# Shaping an Antibody Interface Against an Arc Family Protein

The target was an Arc family DNA-binding protein from Acetobacteraceae: MATDDVQFRIRLNPHLKSRLENIAEEEGRSLNAEIARRLESSLDSFRYTKRDEWIDRLSGLNEWLLEIDEQMRRFSLMLPEVSSRPDMEKLLRPIIIAKMASLQKERDRLCDEEIHIRSKIRAYDNH

The starting binder was an antibody Fv: VH: QVQLKQSGPGLVQPSQSLSITCTVSGFSLTDYYVHWVRQSPGKGLEWLGVIFNNGNTTYNTPFTSRLSINKDNSKSQVFFKMNSLQSNDTAIYYCARENIDDPGNLDYWGQGTLVTVSA VL: DILLTQSPVILSVSPGERVSFSCRASQSVSSFLHWYQQRTNGSPRLLIKYASRSADGIPSRFSGSGSGTDFTLSINSVESEDIADYYCQQGDSDPLTFGAGTKLELK

Heavy-chain residues are marked H:, light-chain residues L:, and target residues have no prefix. Numbering is sequential along each chain, not an antibody scheme. All structures and binding outcomes here are computed predictions, untested by experiment.

The Fv initially sat along the target's C-terminal helix. H:Y33, H:F52 and H:E98 gathered around R122, while H:N54 and H:N56 hydrogen-bonded to the backbone of N126. L:F32 and L:Y50 covered I115, and L:R53 and L:D92 formed salt bridges with D112 and R118, respectively. Each candidate was built from the best design so far, called the template.

## 1. H:T58→L and H:D102→Y

H:T58 had grazed N126, and H:D102 had grazed I115. With these substitutions, predicted affinity rose, and the candidate became the template.

H:L58 made no lasting contact, H:Y102 still only brushed I115, and H:F52 lost its packing on R122. The contacts did not explain the gain.

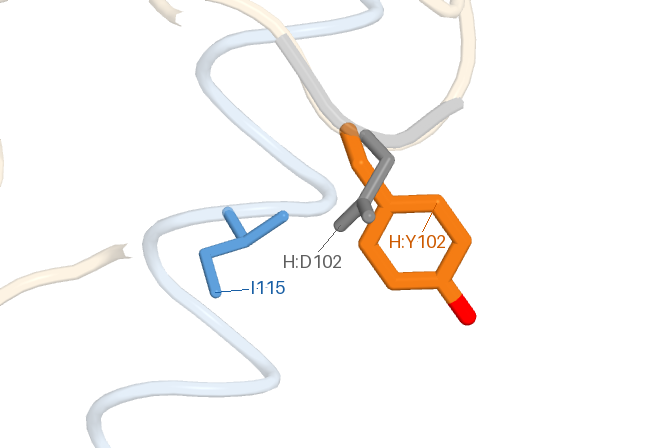
H:D102→Y beside I115, with the old side chain gray, the new one orange and target residues blue. These views use one predicted model apiece and draw its polar contacts as dashes; a bond that most other predictions lack is treated as absent in the text.

## 2. H:P103→V, L:S30→Y and L:D92→V

H:P103 had rested on S119, L:S30 had hydrogen-bonded to E114, and L:D92 had held R118 by salt bridge and backbone hydrogen bond. In this variant, the modelled interaction was greatly weakened, so the template stayed.

H:V103 packed against R118, S119 and R122, and L:Y30 against N62 and R118, but L:V92 scarcely reached R118. The added packing perhaps could not replace a charge partner and proline's rigidity.

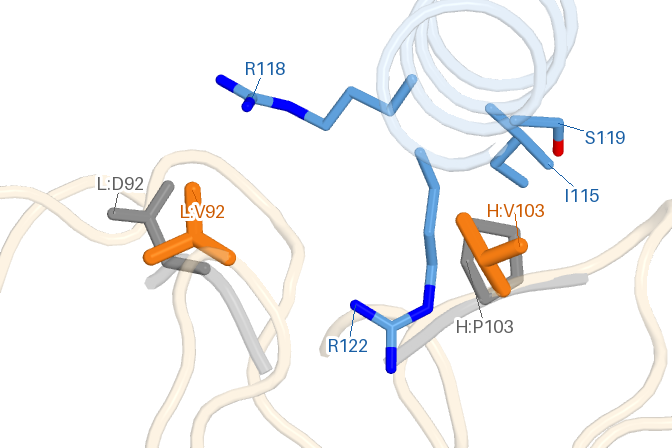
H:P103→V and L:D92→V with I115, R118, S119 and R122.

## 3. H:F52→P and L:R53→K

H:F52 had lain against N126, and L:R53 had paired with D112. This candidate was predicted to be the weaker binder and was dropped.

Both contacts survived. However, H:N56 lost its bond to N126, while H:E98 packing and an L:D94 salt bridge disappeared from R122. Proline may have distorted CDR-H2, although the lysine could also have contributed.

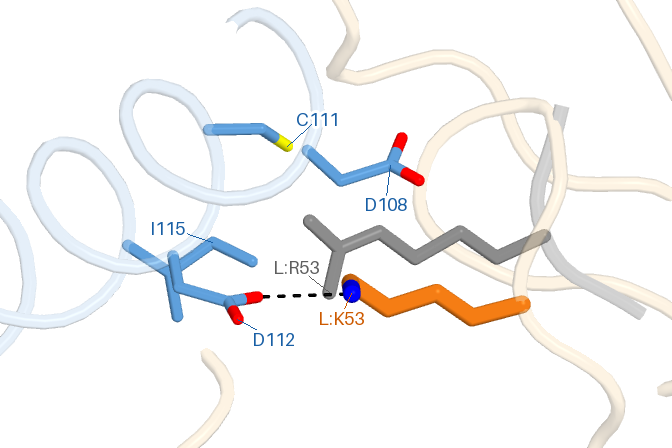
L:R53→K with D108, C111, D112 and I115.

## 4. H:F52→W and L:S31→F

H:F52 had packed on N126, while L:S31 only skimmed R107 and C111. Under these substitutions, computed affinity moved upward, and both entered the template.

H:W52 spanned R122 and N126, and L:F31 settled against L65, C111, E114 and I115. The larger rings probably buried surface the old residues had left open, including a partly hydrophobic patch between helices. This apparently outweighed the hydrogen bonds lost by H:N54 and L:S30.

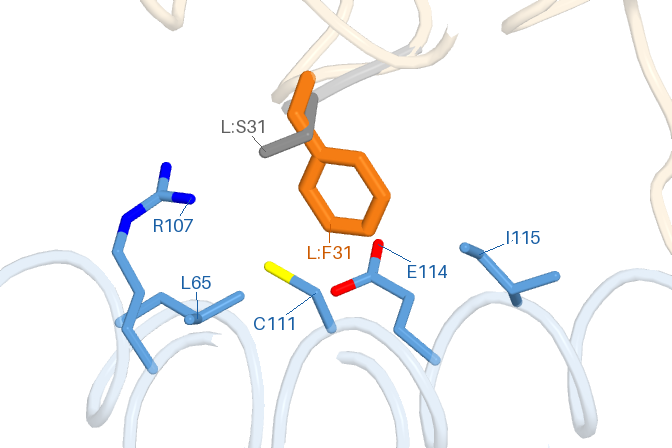
L:S31→F with L65, R107, C111, E114 and I115.

## 5. H:L58→T, L:S30→H and L:L96→F

Neither H:L58 nor L:L96 had touched the target steadily, and L:S30 had lightly met N62, E114 and R118. Carrying these substitutions, the modelled complex appeared more stable, and it became the template.

L:H30 packed on N62 and hydrogen-bonded to N62 and R118, while L:F96 lay against R122. The restored H:T58 grazed N126, and H:N54 regained its backbone bond. Histidine plausibly suited its polar neighbors, and aromatic rings generally pack well against arginine, but the individual contributions were unresolved.

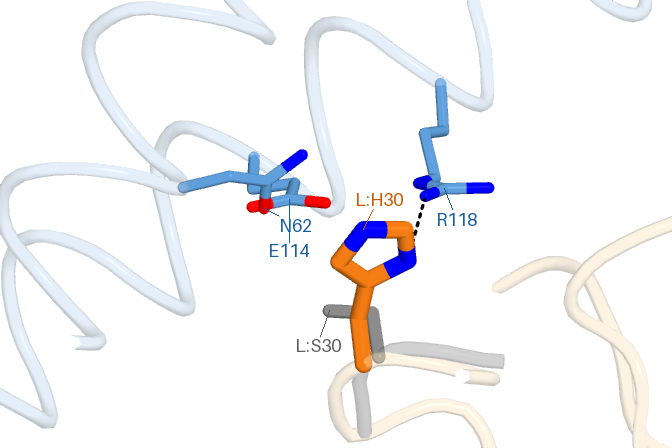
L:S30→H with N62, E114 and R118.

## 6. H:Y102→W and L:F31→N

H:Y102 had brushed I115, and L:F31 had covered L65, C111, E114 and I115. With this pair, predicted affinity fell, and neither was kept.

H:W102 packed on I115, but L:N31 offered only a hydrogen bond to E114. H:N54, H:P103 and L:H30 also lost contacts. Uncovering the hydrophobic patch was the likeliest cost.

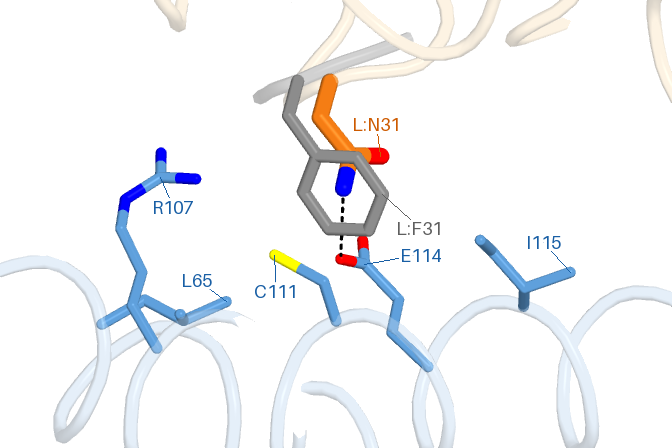
L:F31→N with L65, R107, C111, E114 and I115.

## 7. H:N54→Q and H:G104→L

H:N54 had bonded to the N126 backbone, while H:G104 had no stable contact. In this variant, the computed interaction was roughly preserved, and the template remained.

H:Q54 leaned on H127 instead, and H:L104 packed against R118 and R122. Meanwhile, H:P103 and L:H30 let go of R118, so gains and losses may have cancelled.

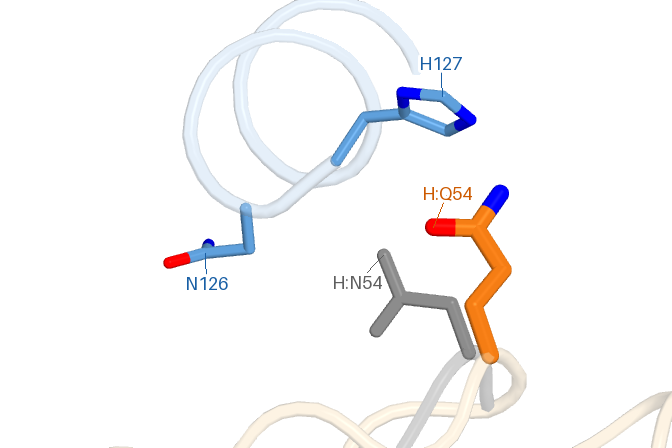
H:N54→Q with N126 and H127.

## 8. H:N54→S, L:F31→Y and L:F32→D

H:N54 had bonded to N126, L:F31 had filled the patch around C111, and L:F32 had covered E114, I115 and R118. This candidate was predicted to be much the weaker binder and was discarded.

H:S54 scarcely touched N126, and H:N56 lost its bond there. L:Y31 packed on L65 and R107 and hydrogen-bonded to D69, leaving C111, E114 and I115. L:D32 merely grazed R118. Both rings had thus left I115, and the new carboxylate was probably ill suited to a position near E114.

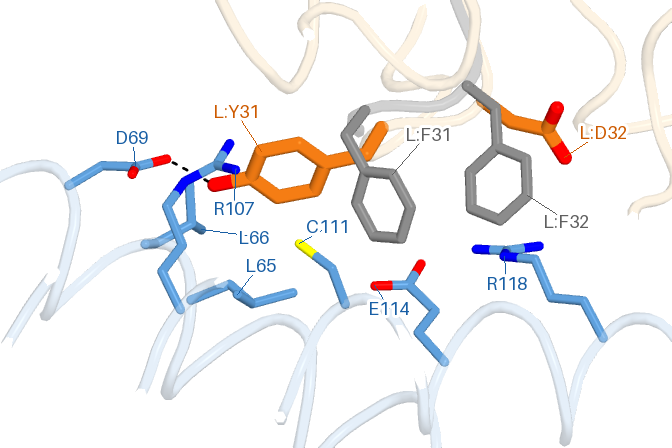
L:F31→Y and L:F32→D with L65, D69, R107, C111, E114 and R118.

## 9. L:H30→L, L:F32→Y and L:D92→E

L:H30 had bonded to N62 and R118, L:F32 had packed on E114, I115 and R118, and L:D92 had paired with R118. Under these substitutions, expected affinity moved downward, leaving the template in place.

L:E92 preserved the aspartate's interactions, but leucine could not reproduce histidine's hydrogen bonds. L:Y32 bonded to E114 and R118 while giving up I115. Those new polar contacts apparently did not compensate.

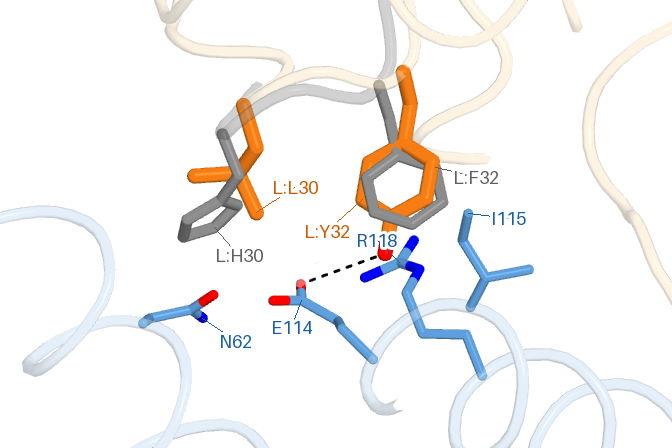
L:F32→Y and L:H30→L with N62, E114, I115 and R118.

## 10. H:N54→Q and H:Y102→E

H:N54 had bonded to the N126 backbone, and H:Y102 had only skimmed I115. Carrying this pair, the modelled complex appeared about as stable as the template, which was retained.

H:Q54 again rested on H127, H:E102 remained marginal, and L:R53 gained a bond to the D108 backbone. The result suggested that tyrosine was not essential at H:102.

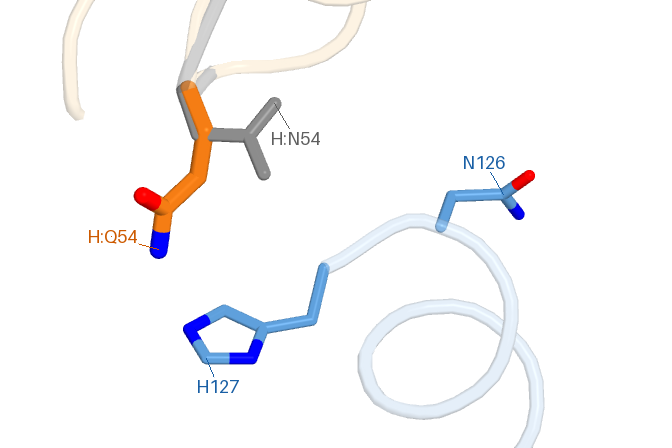
H:N54→Q beside N126 and H127.

## 11. H:W52→R and H:P103→L

H:W52 had packed on R122 and N126 and hydrogen-bonded to the latter, while H:P103 had rested on R118 and S119. With these substitutions, predicted affinity fell sharply, and the candidate was set aside.

No reliable binding arrangement emerged, so new contacts could not be assigned. Repulsion between arginine and R122, or a loosened CDR-H3, were possible causes.

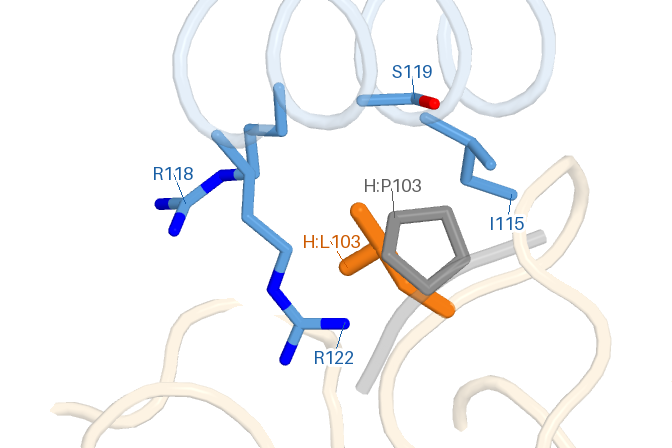
H:P103→L with I115, R118, S119 and R122.

## 12. H:N54→S, L:R53→E and L:D94→G

H:N54 had bonded to N126, while L:R53 and L:D94 had formed salt bridges with D112 and R122, respectively. In this variant, the computed interaction was severely weakened, and the template stayed.

The binder's placement was uncertain. Glutamate would presumably repel D112, and glycine could not pair with R122.

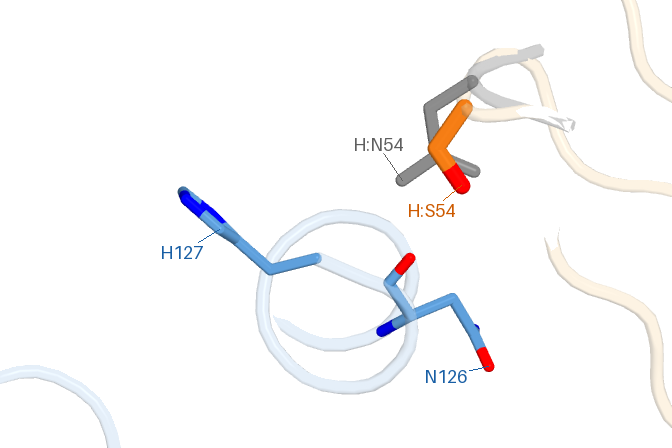
H:N54→S overlaid on the template's pose, with N126 and H127.

## 13. L:F31→M and L:R53→N

L:F31 had reached L65, C111, E114 and I115, and L:R53 had paired with D112. This candidate was the weaker binder in the prediction and was not adopted.

L:M31 kept most of the patch but missed L65, and L:N53 made no persistent contact. Reduced coverage, the missing salt bridge or both could have accounted for the decline.

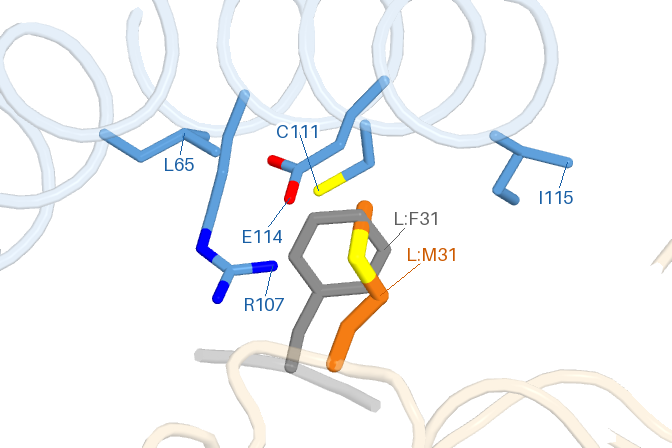
L:F31→M with L65, R107, C111, E114 and I115.

## 14. H:P103→T and L:F96→Y

H:P103 had lain against R118 and S119, and L:F96 against R122. Under these substitutions, modelled affinity moved steeply downward, so neither was carried forward.

H:T103 retained only S119, and L:Y96 hydrogen-bonded to R122 instead of packing on it. H:E98 packing and the L:D94 salt bridge at R122 also vanished. Either the added hydroxyl or the loss of proline may have disturbed the arginine's surroundings.

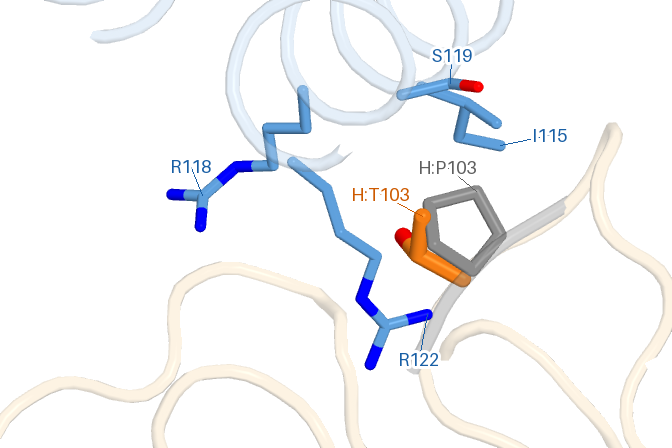
H:P103→T with I115, R118, S119 and R122.

## 15. H:H35→S, H:W52→I and H:P103→R

H:H35 had grazed R122, H:W52 had spanned R122 and N126, and H:P103 had packed on R118 and S119. Carrying these substitutions, the predicted complex appeared far less stable, and the template stood.

The candidate found no dependable position on the target. Smaller side chains may have exposed R122, while the new arginine would have faced an already positive surface.

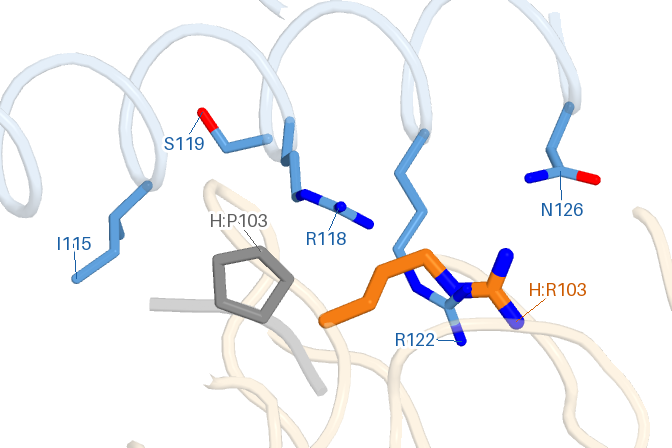
H:P103→R overlaid on the template's pose, with I115, R118, S119, R122 and N126.

## What the target favored

Candidate 5 was the best design overall: VH: QVQLKQSGPGLVQPSQSLSITCTVSGFSLTDYYVHWVRQSPGKGLEWLGVIWNNGNTTYNTPFTSRLSINKDNSKSQVFFKMNSLQSNDTAIYYCARENIDYPGNLDYWGQGTLVTVSA VL: DILLTQSPVILSVSPGERVSFSCRASQSVHFFLHWYQQRTNGSPRLLIKYASRSADGIPSRFSGSGSGTDFTLSINSVESEDIADYYCQQGDSDPFTFGAGTKLELK

It carried H:F52→W, H:D102→Y, L:S30→H, L:S31→F and L:L96→F. Its interface was confidently modelled, and its predicted binding was far better than that of the start.

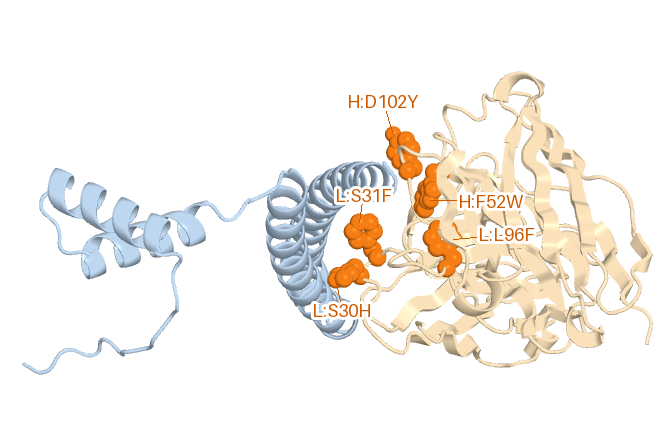
The final complex, with the target pale blue, the binder pale orange and side chains differing from the start as orange spheres.

Because substitutions always came in groups, the preferences at single positions remained inferences. The predictions favored aromatic cover along the helix: L:F31 and L:F32 over the patch around I115, and H:Y33, H:W52 and L:F96 around R122. They also favored complementary charges, with L:D92 at R118, H:E98 and L:D94 at R122, and L:R53 at D112. Polar side chains suited the edges, with L:H30 at N62 and H:N54 and H:N56 at N126, although H:54 accepted glutamine and H:102 seemed tolerant.

The predictions argued against replacing H:P103, since every candidate that did so fared far worse. They likewise disfavored breaking salt bridges, placing like charges together, and trading the packing of L:F31, L:F32 or L:F96 for hydrogen bonds, even through a change as small as phenylalanine to tyrosine.